Side-chain variants of a nanobody against a Bacteroidales virulence protein

The target is a virulence protein from Bacteroidales: MDRGIITISDTGTVFMPAISVWMTQPEIADLFGVYCSDIRKAIRSIYKAHEADEQETMRCISNDDRTSMDVYSLEMVINIAFRLRSRESLYFRQHLMRVLHPDNKNTDCLLLYMTGYKERMLFS

The starting nanobody, numbered sequentially along its chain, is: QVQLQESGGGLVQAGGSLRLSCTTSGFTGIILILSWFRQAPGEEREFVGAILVINGGTDYADSVKGRFTISRDNAKNTFYLQMNSLKTEDTAVYYCAARGLRLSSSGQLLRIIYWGQGTQVTVSS

Predicted complex (target, then binder):
């Protein structure tokens, strides 16, 4: 199975793959600069809160040595990013916010406020 | 396929309360913001309030702050607008909306927005 992997440069540039995102817990931990245990905790919290559907956001794939690993969709990677406090997760959330921002008209300022771009919300 | 359906509209006396529901299904992409808008006859559609899917954070237009509350039930794929202390100025068609992202085949994140069909709220004096 070909898998899209997200990366972030040293300068904070987010590179999105051209194929569907499916990332392992270690790959997500590397992306966000945190431990795998932080990723496991975030995943459990997201599923317990019903913020993502496990059947739609997780797959089990086989490795070459007949072992298997769980991979997580873009939706799950996004949810995880909002539960972390690392520099890389901040860069990723900022990238998403720039895309979500409506056209550069002042009439949508309330939507910017409510997307949680305030620094205190990112580190609370 | 993609469905947002409002319900709970109707006629209510000023000072009364009403709860709107928006049931969501069939989305492609990742929905991050669920919101309510309203439109009175002859007026432009205006923002009422929204909830962030990720952390439950809410924000409201000044005209409804303190009177309206948005909440969400993830297990039912439903979010709500609780409207208290209603005024005749609150009379409008109320729309729910969902805003999110999808990944294009060229690796670009694209903004998506889905709208419901609306439910009439009429506040009589």
């Amino acid at each position: 199975m070909d898998r899209g992997i997200i990366t972030i440069s040293d300068t904070g540039t987010v590179f999105m793959p051209a194929i569907s995102v499916w990332m392992t817990q270690p790959e997500i931990a590397d992306l966000f600069g945190v431990y795998c245990s932080d990723i496991r905790k975030a995943i459990r919290s997201i599923y317990k809160a019903h913020e993502a559907d496990e059947q739609e956001t997780m797959r089990c794939i086989s490795n070459d040595d007949r072992t298997s690993m769980d991979v997580y969709s873009l939706e799950m990677v996004i949810n995880i990013a909002f539960r972390l406090r690392s520099r890389e997760s901040l860069y990723f959330r900022q990238h998403l916010m720039r895309v979500l921002h409506p056209d550069n008209k002042n009439t949508d300022c309330l939507l910017l406020y409510m997307t949680g771009y305030k620094e205190r919300m990112l580190f609370s | 396929q993609v469905q947002l359906q409002e319900s709970g509209g109707g006629l209510v006396q000023a000072g009364g309360s009403l709860r709107l529901s928006c049931t969501t299904s069939g989305f492609t992409g990742i929905i991050l913001i669920l919101s309510w808008f309203r439109q009175a006859p002859g007026e432009e559609r205006e923002f009422v309030g929204a909830i962030l899917v990720i952390n439950g954070g809410t924000d409201y237009a000044d005209s409804v702050k303190g009177r309206f509350t948005i909440s969400r039930d993830n297990a039912k794929n439903t979010f709500y607008l609780q409207m208290n202390s209603l005024k005749t100025e609150d009379t409008a068609v109320y729309y729910c909306a969902a805003r999110g992202l999808r990944l294009s085949s060229s690796g670009q994140l694209l903004r998506i927005i889905y709208w419901g069909q609306g439910t009439q709220v009429t506040v009589s004096s």

None of these binders has been made or assayed, and all structures and binding effects are computed predictions.

Step 1. Carrying V53T, the binder is predicted to bind better than the parent sequence, meaning the best design so far, here the starting nanobody. Val53 in CDR2 has no persistent contact with the target, whereas Thr53 just reaches target Glu51. Threonine exchanges a methyl group for a hydroxyl, which may suit an acidic neighbor, although so faint a contact is an incomplete explanation. V53T is carried forward.

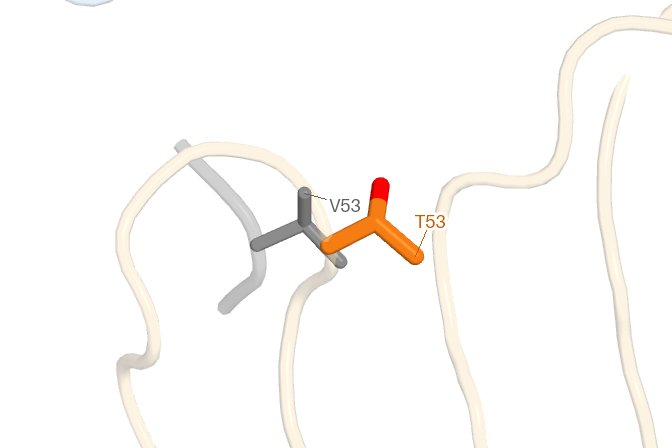
The V53T site, with no target residue near enough to draw; close-ups show the old side chain in gray, the new one in orange and target residues in blue. The close-ups each come from a single predicted structure, whose polar contacts are dashed; the description keeps to bonds found in a majority of the models.

Step 2. For the I54V/N55G variant, predicted binding to the target deteriorates. In CDR2, Ile54 rests against target Phe82, while Val54 meets both Asn79 and Phe82 in a shifted pose. Binder position 55 only grazes target Glu51, before and after. A smaller hydrophobic side chain or a more flexible loop could be responsible, and the parent sequence is retained.

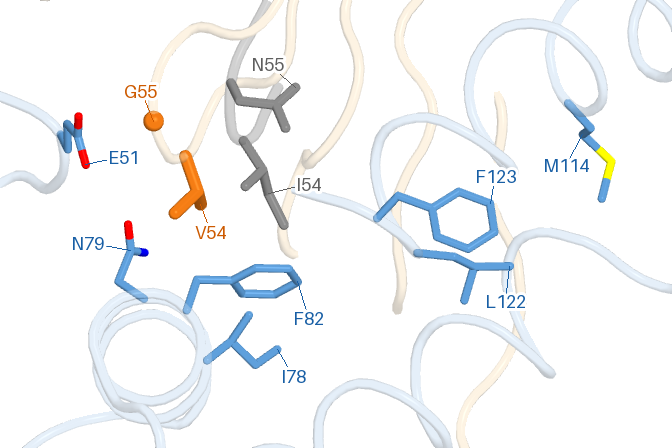
I54V/N55G near target Glu51, Ile78, Asn79, Phe82 and Met114.

Step 3. Applied to this binder, I54K/G107M is predicted to be highly detrimental to binding. In the parent sequence, Ile54 lies on target Phe82, and Gly107 in CDR3 skims target Met16, Pro17 and Ala18. The variant cannot be placed reliably, so its contacts are unknown. A charge beside the aromatic ring and bulk in place of glycine are both plausible liabilities. Neither mutation is kept.

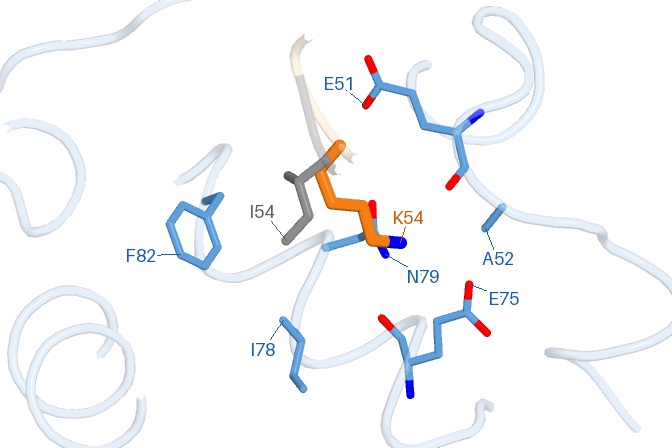
I54K laid onto the parent pose, with target Glu51, Glu75, Ile78, Asn79 and Phe82.

Step 4. If the binder takes on I54D/G57F, its engagement with the target is expected to be severely impaired. These CDR2 mutations replace the isoleucine on target Phe82 and a glycine that lightly touches target Leu110. No dependable pose emerges, and this step alone cannot separate the effect of the new charge from that of the new ring. The pair is discarded.

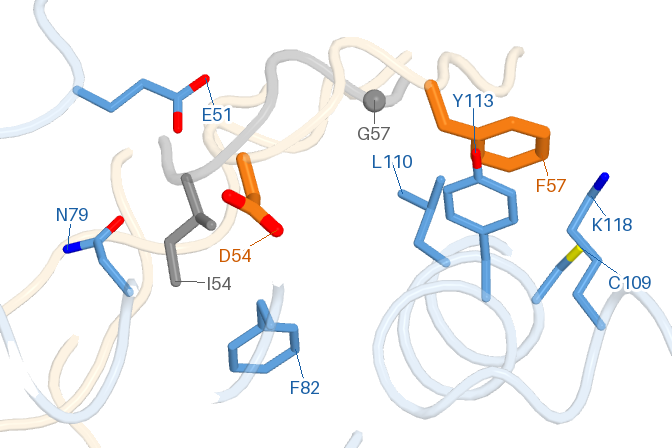
I54D/G57F with target Asn79, Phe82, Leu110 and Tyr113.

Step 5. Carrying I54D alone, the binder is greatly impaired in predicted binding relative to the parent sequence. Again the model finds no trustworthy arrangement, so the aspartate is sufficient for a large loss without G57F. The likely reason is that a short, strongly hydrated carboxylate cannot replace the nonpolar surface that Ile54 presents to target Phe82. Ile54 stays.

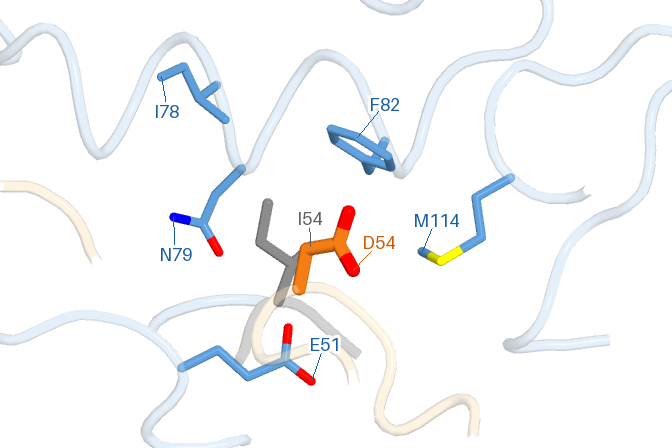
I54D laid onto the parent pose, with target Ile78, Asn79, Phe82 and Met114.

Step 6. For the L52F variant, modelled binding to the target improves. Leu52 in CDR2 lies against target Leu110 and Met114; with Phe52 the pose shifts, and the ring meets target Phe82 and Tyr113. A broad, flat side chain may fit these aromatic neighbors better than a branched one can. L52F joins V53T in the parent sequence.

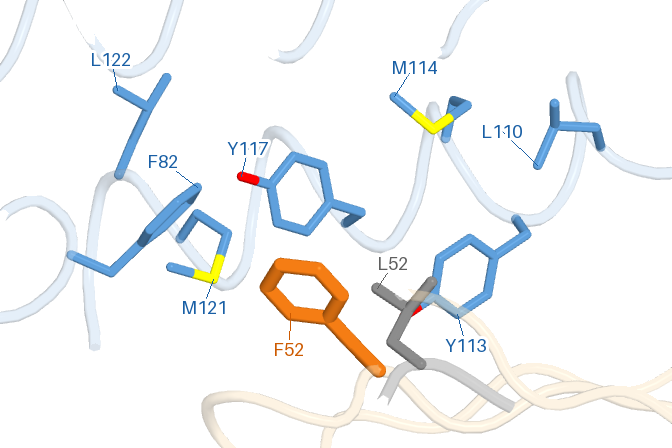
L52F among target Phe82, Leu110, Tyr113 and Met114.

Step 7. Applied to this binder, S105L/G107V is predicted to be strongly detrimental to binding. In CDR3, Ser105 brushes target Ala18, whereas Leu105 finds no lasting partner. Val107 presses against target Pro17 and Ala18, which glycine only skims. The pose moves, and binder Phe52 gains contact with target Met114. Closer contact need not mean a better fit: the added bulk may displace the loop, although neither mutation is isolated. Both are dropped.

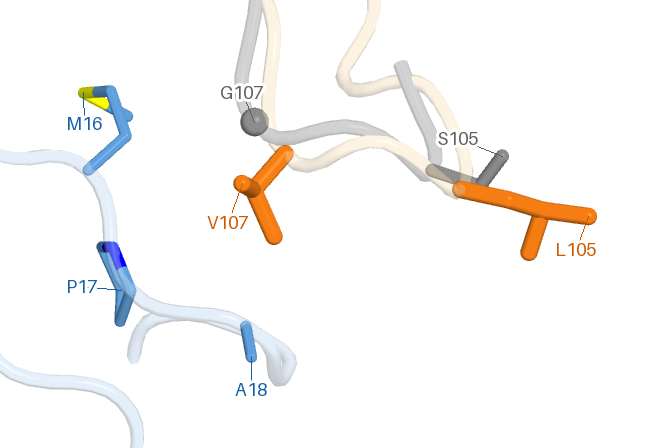
S105L/G107V beside target Met16, Pro17 and Ala18.

Step 8. If the binder takes on L103I/L109H, its computed engagement with the target is sharply reduced. Both CDR3 leucines lie against target Met16, and Leu109 also meets target Val99. The variant has no reliable pose. Moving the branch point at 103 or introducing a polar ring at 109 could each disturb this nonpolar cluster. The leucines are retained.

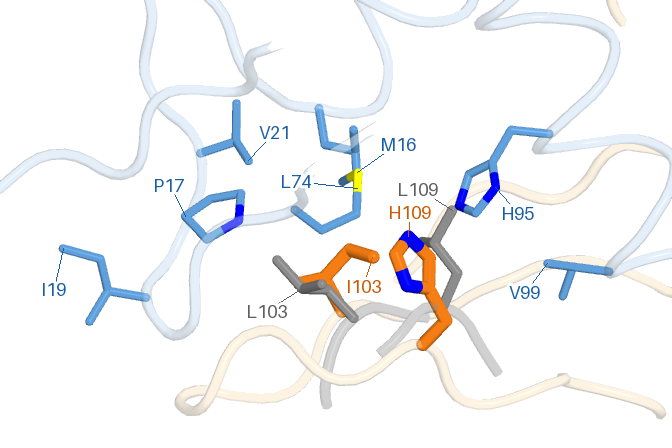
L103I/L109H laid onto the parent pose, with target Met16, Leu74, His95 and Val99.

Step 9. Carrying F52M/R111I, the binder is expected to bind far less well than the parent sequence. The mutations remove the CDR2 ring that meets target Phe82 and Tyr113, together with the CDR3 arginine that lies along target Leu100 and Pro102. The resulting complex is too uncertain to assign contacts. Methionine may lack the necessary flat face, or isoleucine the necessary reach. The parent sequence stands.

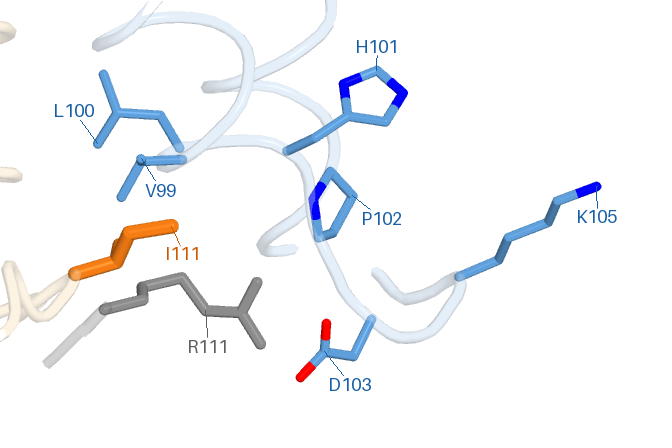
R111I with target Val99, Leu100, His101 and Pro102.

Step 10. For the F52Y variant, predicted binding deteriorates markedly. Binder Tyr52 settles against target Met114 in place of the contacts that Phe52 makes with Phe82 and Tyr113. The two side chains differ only by a hydroxyl, so aromatic character alone is insufficient. The site may lack room for that group, or may bury it without a hydrogen-bond partner. Phe52 is kept.

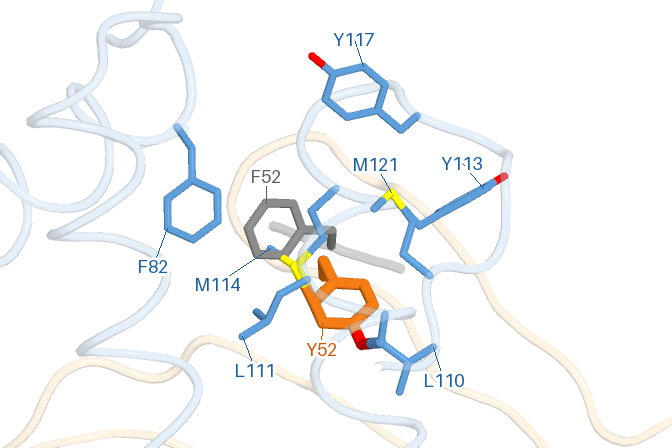
F52Y among target Phe82, Leu110, Tyr113 and Met114.

Step 11. Applied to this binder, I33W/L101Y is predicted to be very harmful to binding. In the parent sequence, Ile33 in CDR1 makes marginal contact with target Met114, and Leu101 in CDR3 nestles against Leu96, Val99 and Leu100 on a target helix. The model cannot settle on a placement for the variant. Either large ring might crowd the interface, and neither is adopted.

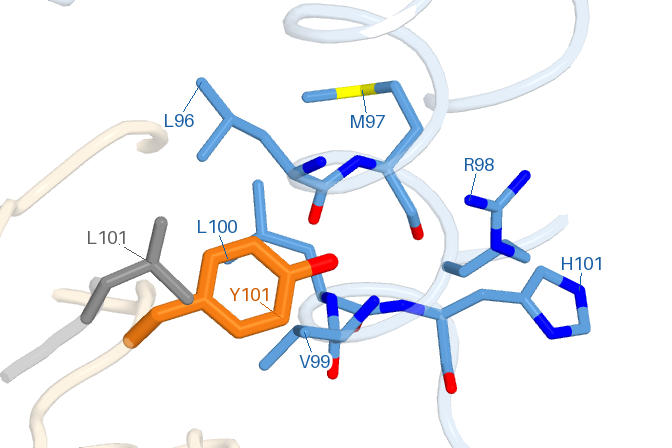
L101Y laid onto the parent pose, with target Leu96, Val99 and Leu100.

Step 12. If the binder takes on N55V/L101V, its engagement with the target is expected to be enhanced. In CDR2, Val55 rests on target Tyr113, whereas Asn55 only grazes Glu51. In CDR3, Val101 keeps target Leu96 and Leu100 but gives up Val99. The pose shifts, and binder Arg111 loses its packing against target Pro102. The gain could reflect the new nonpolar contact at 55, easier seating of a smaller residue at 101, or both. The pair enters the parent sequence.

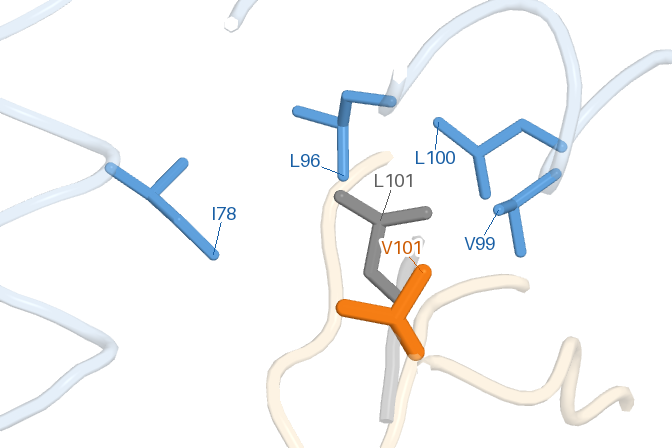
L101V with target Ile78, Leu96, Val99 and Leu100.

Step 13. Carrying I30K, the binder is severely impaired in modelled binding relative to the parent sequence. Ile30 in CDR1 lies across Leu74, Glu75 and Ile78 of a target helix. Lys30 still meets Glu75 and Ile78, forms a salt bridge with Glu75 and donates a hydrogen bond to the backbone of target Glu51, but it loses Leu74. The polar interactions apparently fail to repay the lost packing and the cost of stripping water from a charged group. Ile30 remains.

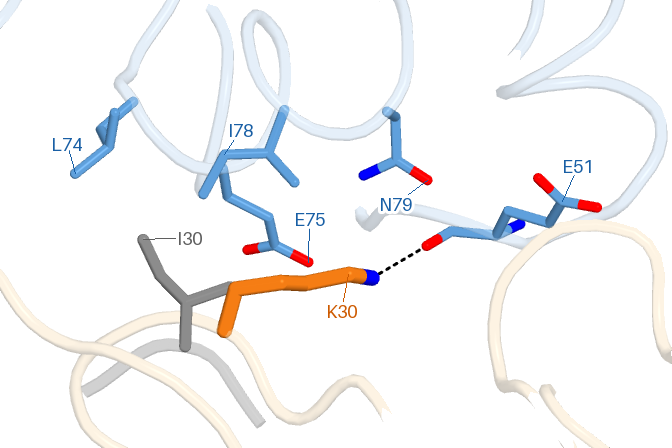
I30K with target Glu51, Leu74, Glu75 and Ile78.

Step 14. For the S105T variant, predicted binding persists essentially unchanged. Serine and threonine at this CDR3 position both make only glancing contact with target Ala18, so the extra methyl group seems to have little to act on. The parent sequence keeps Ser105.

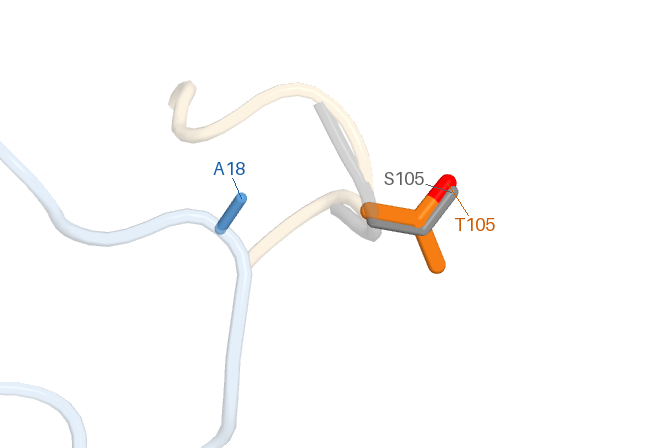
S105T beside target Ala18.

Step 15. Applied to this binder, V55N/I113D is predicted to be beneficial for binding. Binder position 55 returns to asparagine and exchanges target Tyr113 for Tyr117. The binder's own position 113, in CDR3, has no persistent target contact as either isoleucine or aspartate. Elsewhere, binder Arg99 gains a hydrogen bond to the backbone of target Leu100, and binder Ile54 loses contact with target Ile78. Asp113 might act indirectly through the conformation of CDR3, but its share cannot be separated from that of Asn55. Both mutations are carried forward.

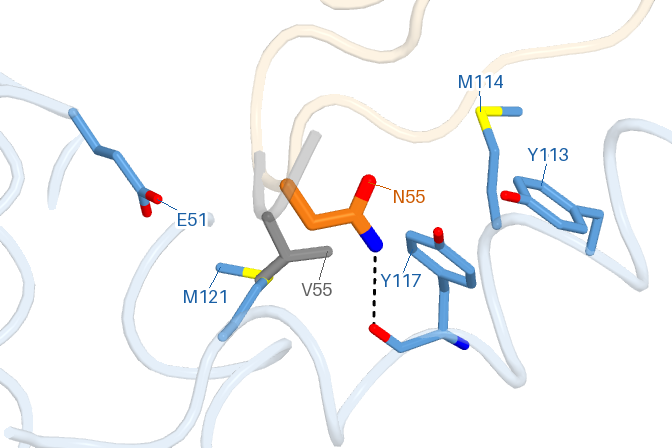
V55N with target Glu51, Tyr113, Met114 and Tyr117.

Step 16. If the binder takes on G57I, its computed engagement with the target is preserved at about the same level. Gly57 in CDR2 brushes target Tyr117, and Ile57 is in similarly light contact with target Tyr113, Met114 and Gly116. The position appears to lie at the rim, where there is room for a side chain but little to grip. G57I is not retained.

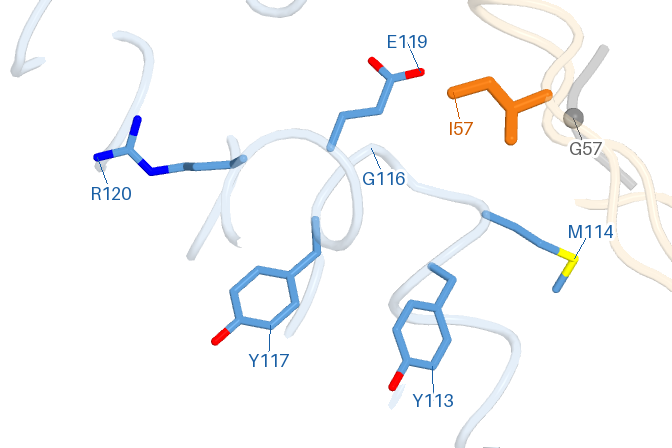
G57I near target Tyr113, Met114, Gly116 and Tyr117.

Step 17. Carrying N55F, the binder is about level with the parent sequence in predicted binding. Asn55 in CDR2 rests on target Tyr117, whereas Phe55 lies against target Phe82 and Met114. One set of contacts seemingly substitutes for the other without net benefit, and Asn55 stays.

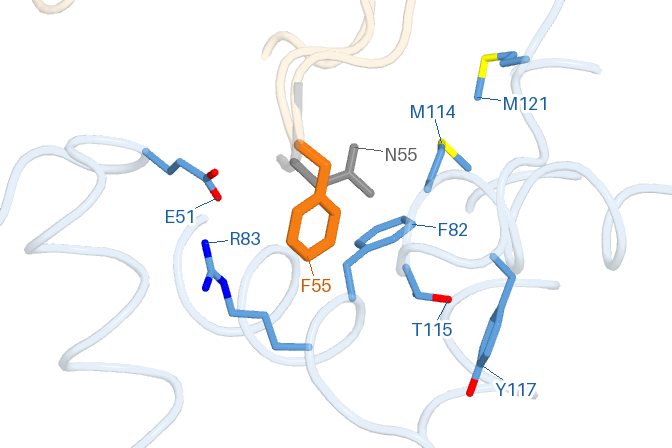
N55F among target Phe82, Met114 and Tyr117.

The best design overall carries L52F/V53T/L101V/I113D and is predicted, with a confidently modelled interface, to bind far better than the starting nanobody. Its sequence is: QVQLQESGGGLVQAGGSLRLSCTTSGFTGIILILSWFRQAPGEEREFVGAIFTINGGTDYADSVKGRFTISRDNAKNTFYLQMNSLKTEDTAVYYCAARGVRLSSSGQLLRIDYWGQGTQVTVSS

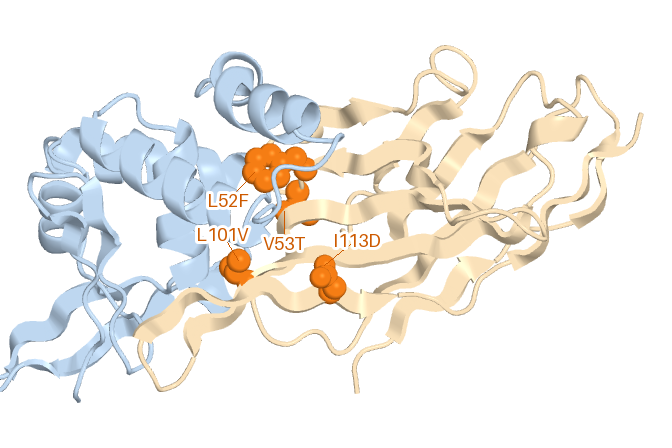
The whole final complex, with the target in pale blue, the binder in pale orange and the side chains that differ from the start as orange spheres.

The predictions favor a largely nonpolar binding surface spread over all three CDRs. In CDR2, they favor phenylalanine at 52, against target Phe82 and Met114, and isoleucine at 54, against target Asn79 and Phe82, with a small, polar threonine between them. In CDR1, aliphatic Ile30 covers target Leu74 and Glu75, while Leu32 meets target Leu96 and Leu100, and Ile33 meets target Met114.

In CDR3, the favored design sets a compact Val101 against target Leu96 and Leu100, and Leu103 and Leu109 against target Met16. The long side chain of Arg111 lies along target Val99, Leu100 and Pro102, and Arg99 bonds to the backbone of target Leu100. These preferences, like that for binder Asp113, are less certain because none of these positions is varied alone. Binder positions 55, 57 and 105 each accept a substitution with little predicted effect.

The clearest things to avoid are charged residues at the hydrophobic contacts, as with Lys30 or Asp54, and a hydroxyl on the ring at 52. Paired mutations also argue for caution with large rings at 33 and 101 and with added bulk at Gly107. Overall, the predictions favor nonpolar side chains of closely matched size and shape at the core of this interface, even where a charged alternative offers a salt bridge.